# A nanobody against an RTX toxin-activating acyltransferase

## The starting interface

The starting design is a nanobody that lies along a β-strand of its target, the RTX toxin-activating lysine-acyltransferase of Enterobacterales. All complexes here are computer models, and all binding outcomes are predicted from them rather than measured.

Target: MSEWQQRILPSFELNQFCYYEDEHGHPIAFCNWAFLSEQNRDELLSGERELIHTDWRSGPHIFFPEMIAPFGHGREVARDLRRRVFLPWKGQKACTVRGKLDVQNNRCIRQVQWFFV

Starting nanobody: QVQLQESGGGLVQAGGSLRLSCAASGSTLSNYAVGWYRQAPGKEREFVAGILRSGFTNYADSVKGRFTISRDNAKNTVYLQMNSLKPEDTAVYYCAVAGGPSFIGPILLEEDMDYWGQGTQVTVSS

Computed backbone of the complex, before any changes:
Amino acid sequence: MSEWQQRILPSFELNQFCYYEDEHGHPIAFCNWAFLSEQNRDELLSGERELIHTDWRSGPHIFFPEMIAPFGHGREVARDLRRRVFLPWKGQKACTVRGKLDVQNNRCIRQVQWFFV
Amino acid sequence: QVQLQESGGGLVQAGGSLRLSCAASGSTLSNYAVGWYRQAPGKEREFVAGILRSGFTNYADSVKGRFTISRDNAKNTVYLQMNSLKPEDTAVYYCAVAGGPSFIGPILLEEDMDYWGQGTQVTVSS
């Protein structure tokens, strides 16, 4: 399965995404989320496997596969998500995985990030 | 200032089709994100479909696969093609536009809409 078929397409099918444009129609942000079982979340956070389609509604734990806001709109998007999408889940813990550059070894390493919605 | 006029509503039997139109005056619709909303008696108004300036579209789960939103810039009009209509689709349908930065996802929040039409009634009989 392609990365698109596993990390993007399920979010469109399930309506578990947000896409943002500026007032001129230029894209400025995209994010999606999955609701994972504890086991699926732990397996994905460990890095031992990739996300698959059946993970996306497997439990109550919020995970963001993609959080893309390359033009400085990250805070605005986060505020909007909390207000518009995640209000029923207010105060619940969520997570994502970010790449972090290891300059000493010239490689990217995984960093799990936890936050509240 | 933008004024919006919906048309194309009416009475239709279940399984039938209607096409709603939202014609704009006072400004160019292609400069706005456009949403269709509906309100059934005794219920809160809900998002149905949206189209962004880029042409990106999304739909409420209840209408996905049956309804299609489109825009005709030459006619300054947005359409909602409604197929396979069900009695549950009975509602007043409103179009609305947003001039600022736009968001589309599970819902397009009505509080972000700057201008609203007056609505058109759709009634689907069994």

Residues are numbered sequentially along each chain, not by an antibody scheme.

In the binder's CDR3, Ser102 and Ile104 pair backbone to backbone with target Glu21 and Tyr19. Binder Phe103 rests on target Tyr20 and Pro106 on Trp33, while Leu109 and Asp112 meet target Arg84, the latter through a salt bridge. CDR2 stretches from the target's Glu23 loop to an aromatic patch of Phe12, Phe17 and Tyr19. Nearby, binder Asn58, Tyr59 and Asp61 hydrogen-bond to target Asn15.

Each mutant is made from and compared with the reference, the best design so far.

## CDR2 and CDR3 along the target strand

The mutant carrying R53Y and P106D is predicted to bind far more weakly than the starting design. Binder Arg53 normally lies along target Glu23, His24 and Gly25, hydrogen-bonding to the Glu23 backbone. Tyrosine may not reproduce that bond, and aspartate puts a charge where proline met target Trp33. The mutant cannot be placed reliably, so these reasons are inferences.

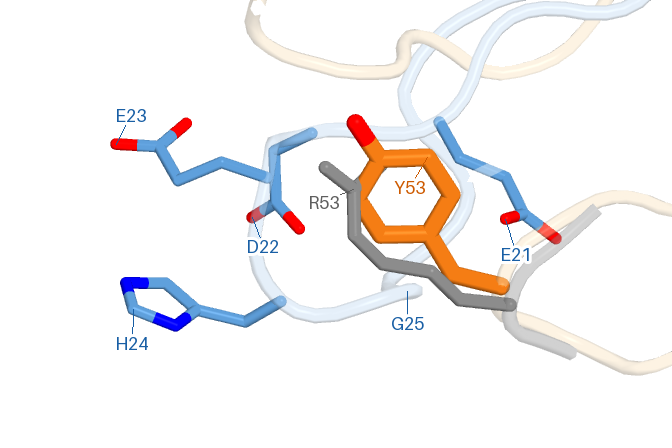
R53Y overlaid on the reference pose beside target Glu21 to Gly25, with the old side chain gray, the new one orange and target residues blue. These views use one predicted model apiece and draw its polar contacts as dashes; some don't hold up in repeat predictions, and the text doesn't count them.

With S54G and I104L, the nanobody is expected to be a much weaker binder. Glycine removes the CDR2 hydroxyl that bonds to target Glu21, and leucine reshapes the side chain lying on target Tyr19. No dependable binding geometry emerges to show which matters more.

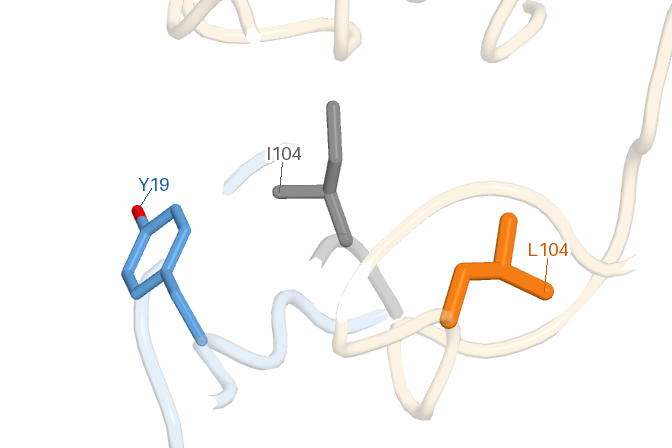
I104L overlaid on the reference pose, with target Tyr19.

Combining L52M and S54N makes predicted binding far worse. In the reference, binder Leu52 sits against target Tyr19 and Glu21, beside the Ser54 hydrogen bond. Both replacements are longer and may fit this spot poorly, although their contacts remain uncertain.

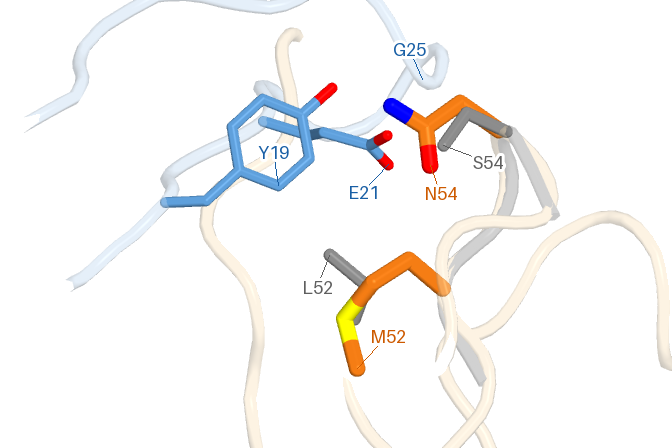
L52M and S54N overlaid on the reference pose, with target Tyr19, Glu21 and Gly25.

The T57A and F103V mutant is predicted to bind far more tightly. Where Phe103 contacts target Tyr20, Val103 contacts both Cys18 and Tyr20. Valine is compact and β-branched, which plausibly suits a position between residues that pair with a strand. Position 57 in CDR2 makes no lasting target contact before or after, but an indirect contribution cannot be excluded. Both edits enter the reference.

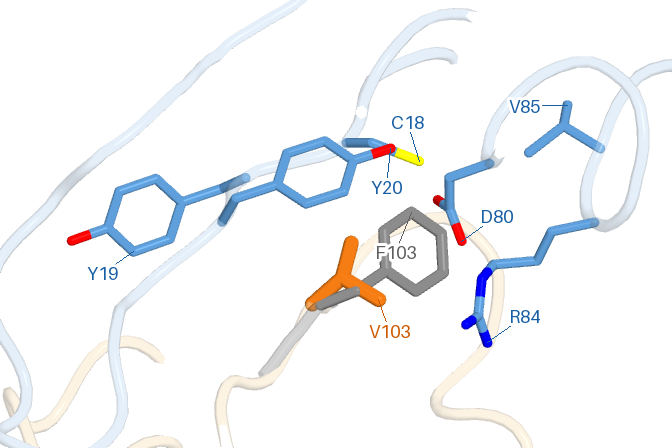
F103V with target Cys18, Tyr19, Tyr20, Asp80, Arg84 and Val85.

Against this new reference, V103F with I104L is predicted to bind much worse. The mutant gives up the valine that reaches target Cys18 and alters its neighbor on Tyr19, and its placement becomes unreliable. Losing β-branching at adjacent positions may loosen the paired segment.

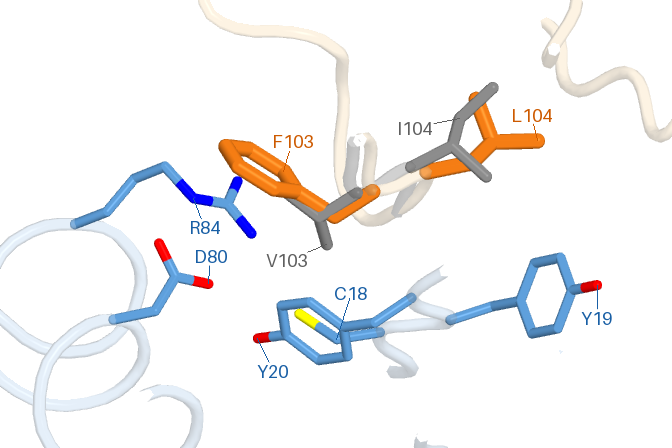
V103F and I104L with target Cys18, Tyr19, Tyr20, Asp80 and Arg84.

## The aromatic patch and the backbone pairing

R53Q together with F56V is expected to give a far weaker binder. Phe56 in CDR2 spans target Phe12, Phe17 and Tyr19, a surface that valine is probably too small to cover. Glutamine also lacks arginine's reach and charge near the target's acidic loop. The model does not settle where either new side chain goes.

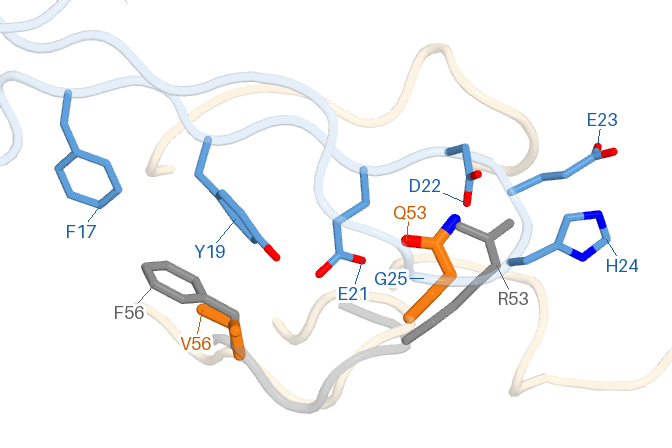
R53Q and F56V with target Phe17, Tyr19 and Glu21 to Gly25.

Much weaker binding is predicted for S102L with I104V. Both CDR3 positions hold the target strand through backbone atoms, which the new residues retain, yet no convincing complex results. Valine may offer too little surface to target Tyr19, though its effect cannot be separated from that of leucine.

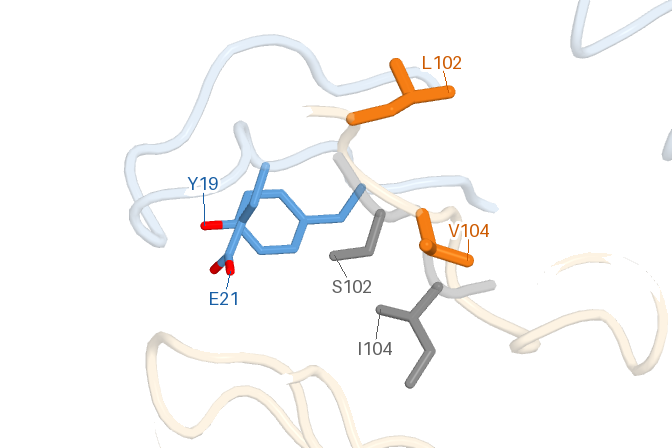
S102L and I104V overlaid on the reference pose, with target Tyr19 and Glu21.

The L52Y and F56A mutant is predicted to bind far worse. Alanine strips away the ring that covers the target's aromatic patch, while tyrosine adds one where leucine fitted against target Tyr19 and Glu21. The added ring apparently does not compensate, and the binding geometry is unresolved.

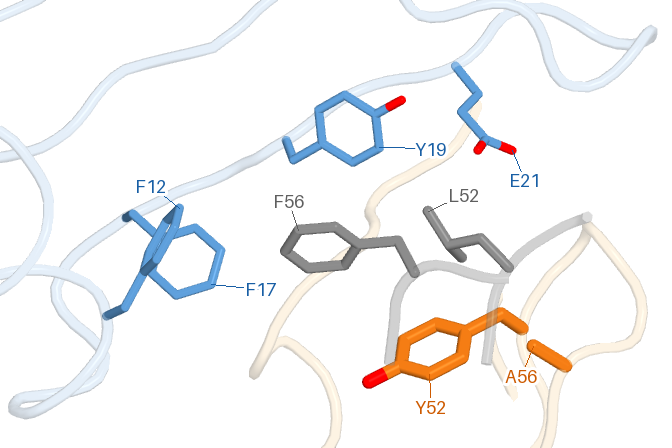
L52Y and F56A with target Phe12, Phe17, Tyr19 and Glu21.

Pairing S54N with I104F yields what is expected to be a much weaker binder. The residues facing target Glu21 and Tyr19 both grow, which could crowd the strand pairing. Without a trustworthy structure, that remains conjecture.

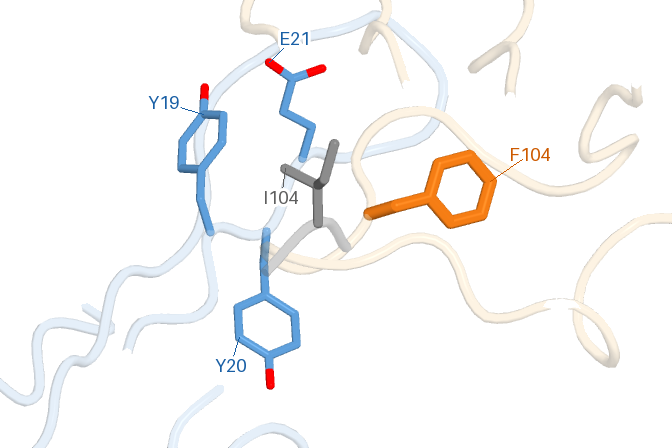
I104F overlaid on the reference pose, with target Tyr19, Tyr20 and Glu21.

With I104M and P106L, predicted binding is far weaker. Binder Ile104 and Pro106, which meet target Tyr19 and Trp33, both restrict backbone motion. Their more flexible replacements may leave CDR3 less ready to pair, and the mutant finds no well-defined position.

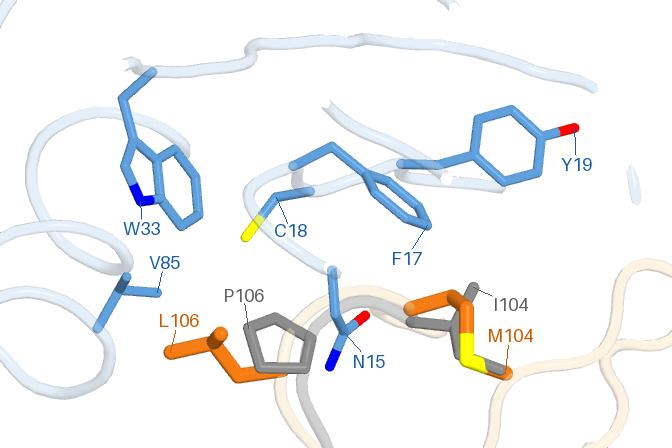
I104M and P106L with target Asn15, Phe17, Cys18, Tyr19, Trp33 and Val85.

## Around target Tyr19 and the Glu23 loop

The nanobody bearing R53A and I104L is predicted to bind much worse. Alanine cannot supply arginine's hydrogen bond to the target's Glu23 backbone, and leucine moves the branch point of the side chain on target Tyr19. Either could be responsible, and the new contacts cannot be assigned.

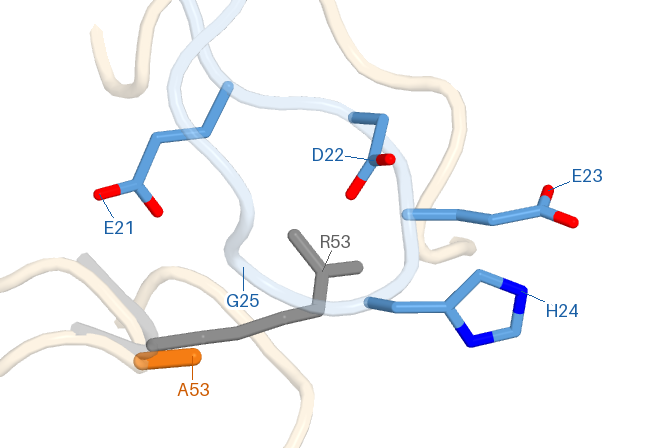
R53A overlaid on the reference pose, with target Glu21 to Gly25.

I104M with G105N is expected to make a far weaker binder. Met104 keeps the backbone hydrogen bond to target Tyr19 but no longer nestles against that residue. Asn105 leans on target Cys18, whereas glycine only grazed Asn15, Phe17 and Cys18. Elsewhere, binder Pro101 loses its contact with target Asp22, and Pro106 its contact with Trp33. This suggests that CDR3 shifts, and that keeping the backbone bond is not enough.

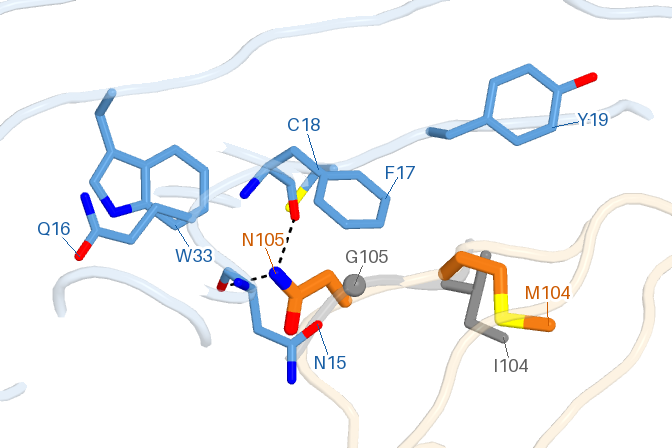
I104M and G105N with target Asn15 to Tyr19 and Trp33.

For L52Y with F56M, the prediction is much worse binding. Methionine preserves hydrophobic character at the target's aromatic patch but lacks a flat ring, and tyrosine may be too bulky beside target Tyr19 and Glu21. The modeled arrangement is too uncertain to distinguish these causes.

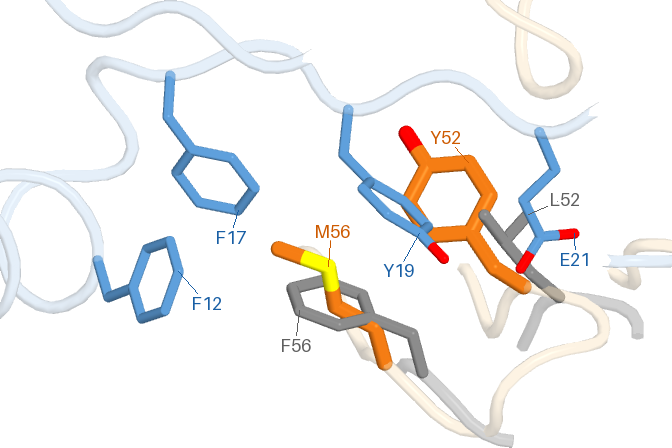
L52Y and F56M with target Phe12, Phe17, Tyr19 and Glu21.

The R53Q and I104L mutant is predicted to bind far more weakly. It keeps a polar residue for the target's Glu23 loop and a hydrophobic one for Tyr19, yet has no reliable placement. Matching the broad chemical class seems insufficient at one or both sites.

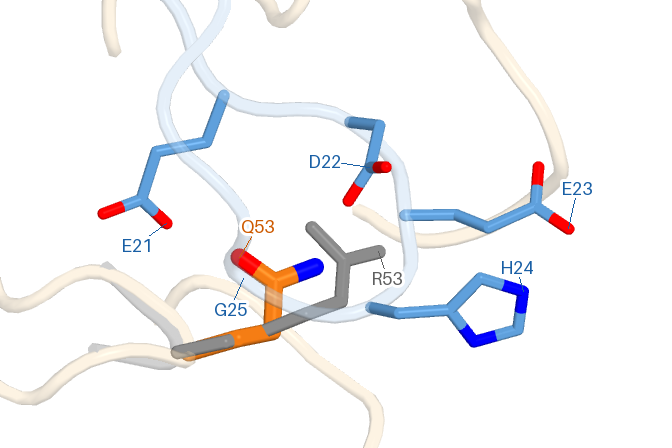
R53Q with target Glu21 to Gly25.

R53K combined with S102R is expected to produce a much weaker binder. Lysine retains the charge near target Glu23 but lacks arginine's flat, hydrogen-bonding guanidinium group. Arg102 brings a long, charged side chain to the position paired with target Glu21. The complex is poorly defined, but extra positive charge alone does not appear to satisfy this acidic stretch.

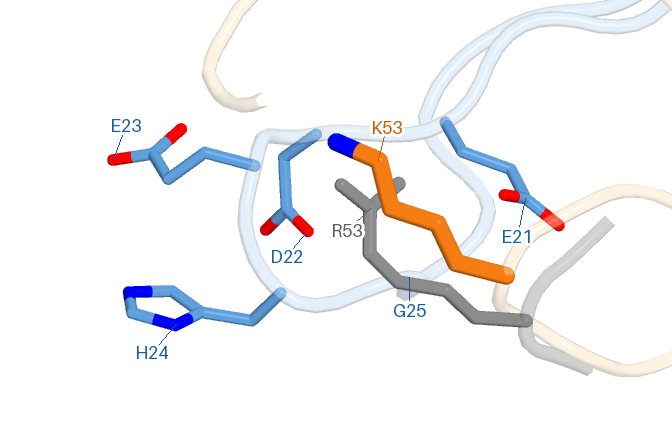
R53K with target Glu21 to Gly25.

## The paired segment and its surroundings

With S102I and I107E, the nanobody is predicted to bind better. Ile102 keeps serine's backbone pairing with target Glu21, and position 107 in CDR3 has no persistent target contact in either form. Framework Lys64 gains a hydrogen bond to target Asn15. Isoleucine may favor an extended backbone, and glutamate may suit a site facing solvent, but the contacts do not establish a cause. Both edits are carried into the reference.

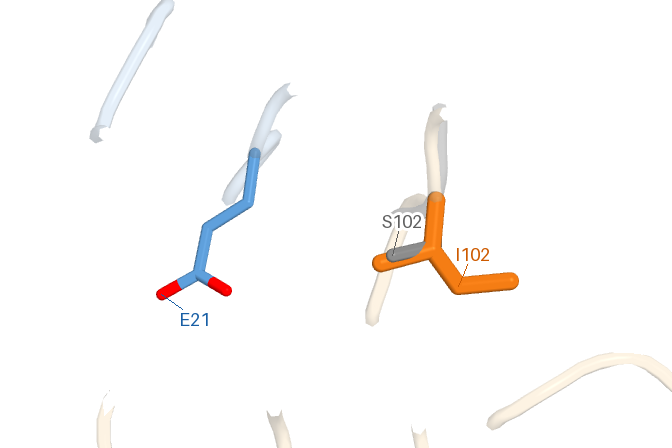
S102I with target Glu21.

Relative to that reference, Y59F with G100A is predicted to bind much more weakly. Phe59 in CDR2 retains the backbone hydrogen bond to target Asn15. Gly100 in CDR3 only brushes target Glu23, Ala100 makes no stable contact, and binder Arg53 loses its contact with target His24. These small changes do not readily explain so large an effect, though the lost hydroxyl or glycine's flexibility may help shape the loops.

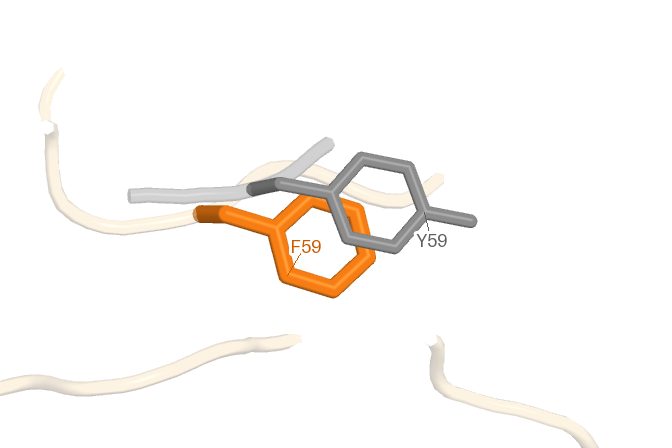
Y59F, with no target residue near enough to be drawn.

The F56I and I104A mutant is expected to be a far weaker binder. Both original side chains rest on target Tyr19, with Phe56 also covering Phe12 and Phe17. Shrinking them probably removes much of the hydrophobic contact, and no credible bound arrangement is found.

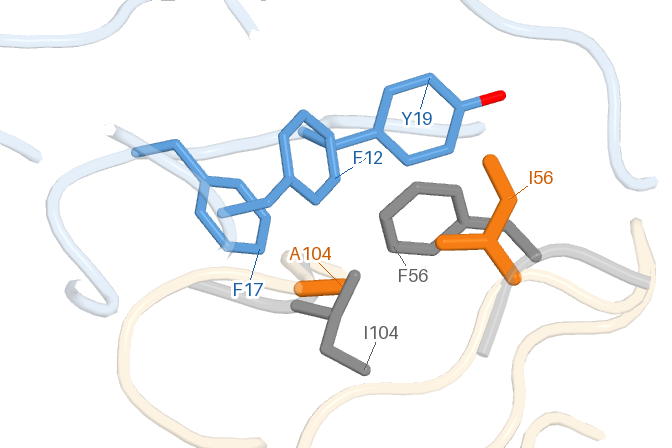
F56I and I104A with target Phe12, Phe17 and Tyr19.

## The whole interface

The best design overall carries T57A, S102I, F103V and I107E. It is predicted to bind far more tightly than the starting nanobody, and its interface is modeled with confidence.

Final nanobody: QVQLQESGGGLVQAGGSLRLSCAASGSTLSNYAVGWYRQAPGKEREFVAGILRSGFANYADSVKGRFTISRDNAKNTVYLQMNSLKPEDTAVYYCAVAGGPIVIGPELLEEDMDYWGQGTQVTVSS

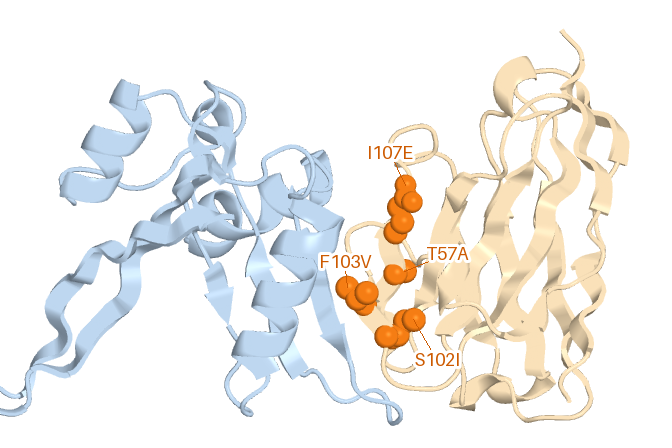
The final complex, with the target pale blue, the binder pale orange and the side chains that differ from the start shown as orange spheres.

The predictions favor a CDR3 that pairs with the target strand through β-branched residues: Ile102 opposite target Glu21, Val103 on Cys18 and Tyr20, and Ile104 on Tyr19. Around them, binder Pro101 meets target Asp22 and Glu23, Pro106 now meets Asn15 and Phe17, and Leu109 and the Gly105 backbone engage target Arg84.

In CDR2, they favor Leu52 against target Tyr19 and Glu21, Arg53 along the Glu23 loop, a small hydroxyl at position 54 for Glu21, and the Phe56 ring on the aromatic patch. Binder Asn58, Tyr59, Asp61 and Lys64 supply hydrogen bonds to target Asn15.

The predictions disfavor replacing binder Ile104, removing the Phe56 ring, or altering positions 52 to 54, even conservatively. They also advise caution with binder Tyr59, Gly100, Gly105 and Pro106. Because every mutant carries a pair of edits, these preferences describe combinations more securely than any single residue.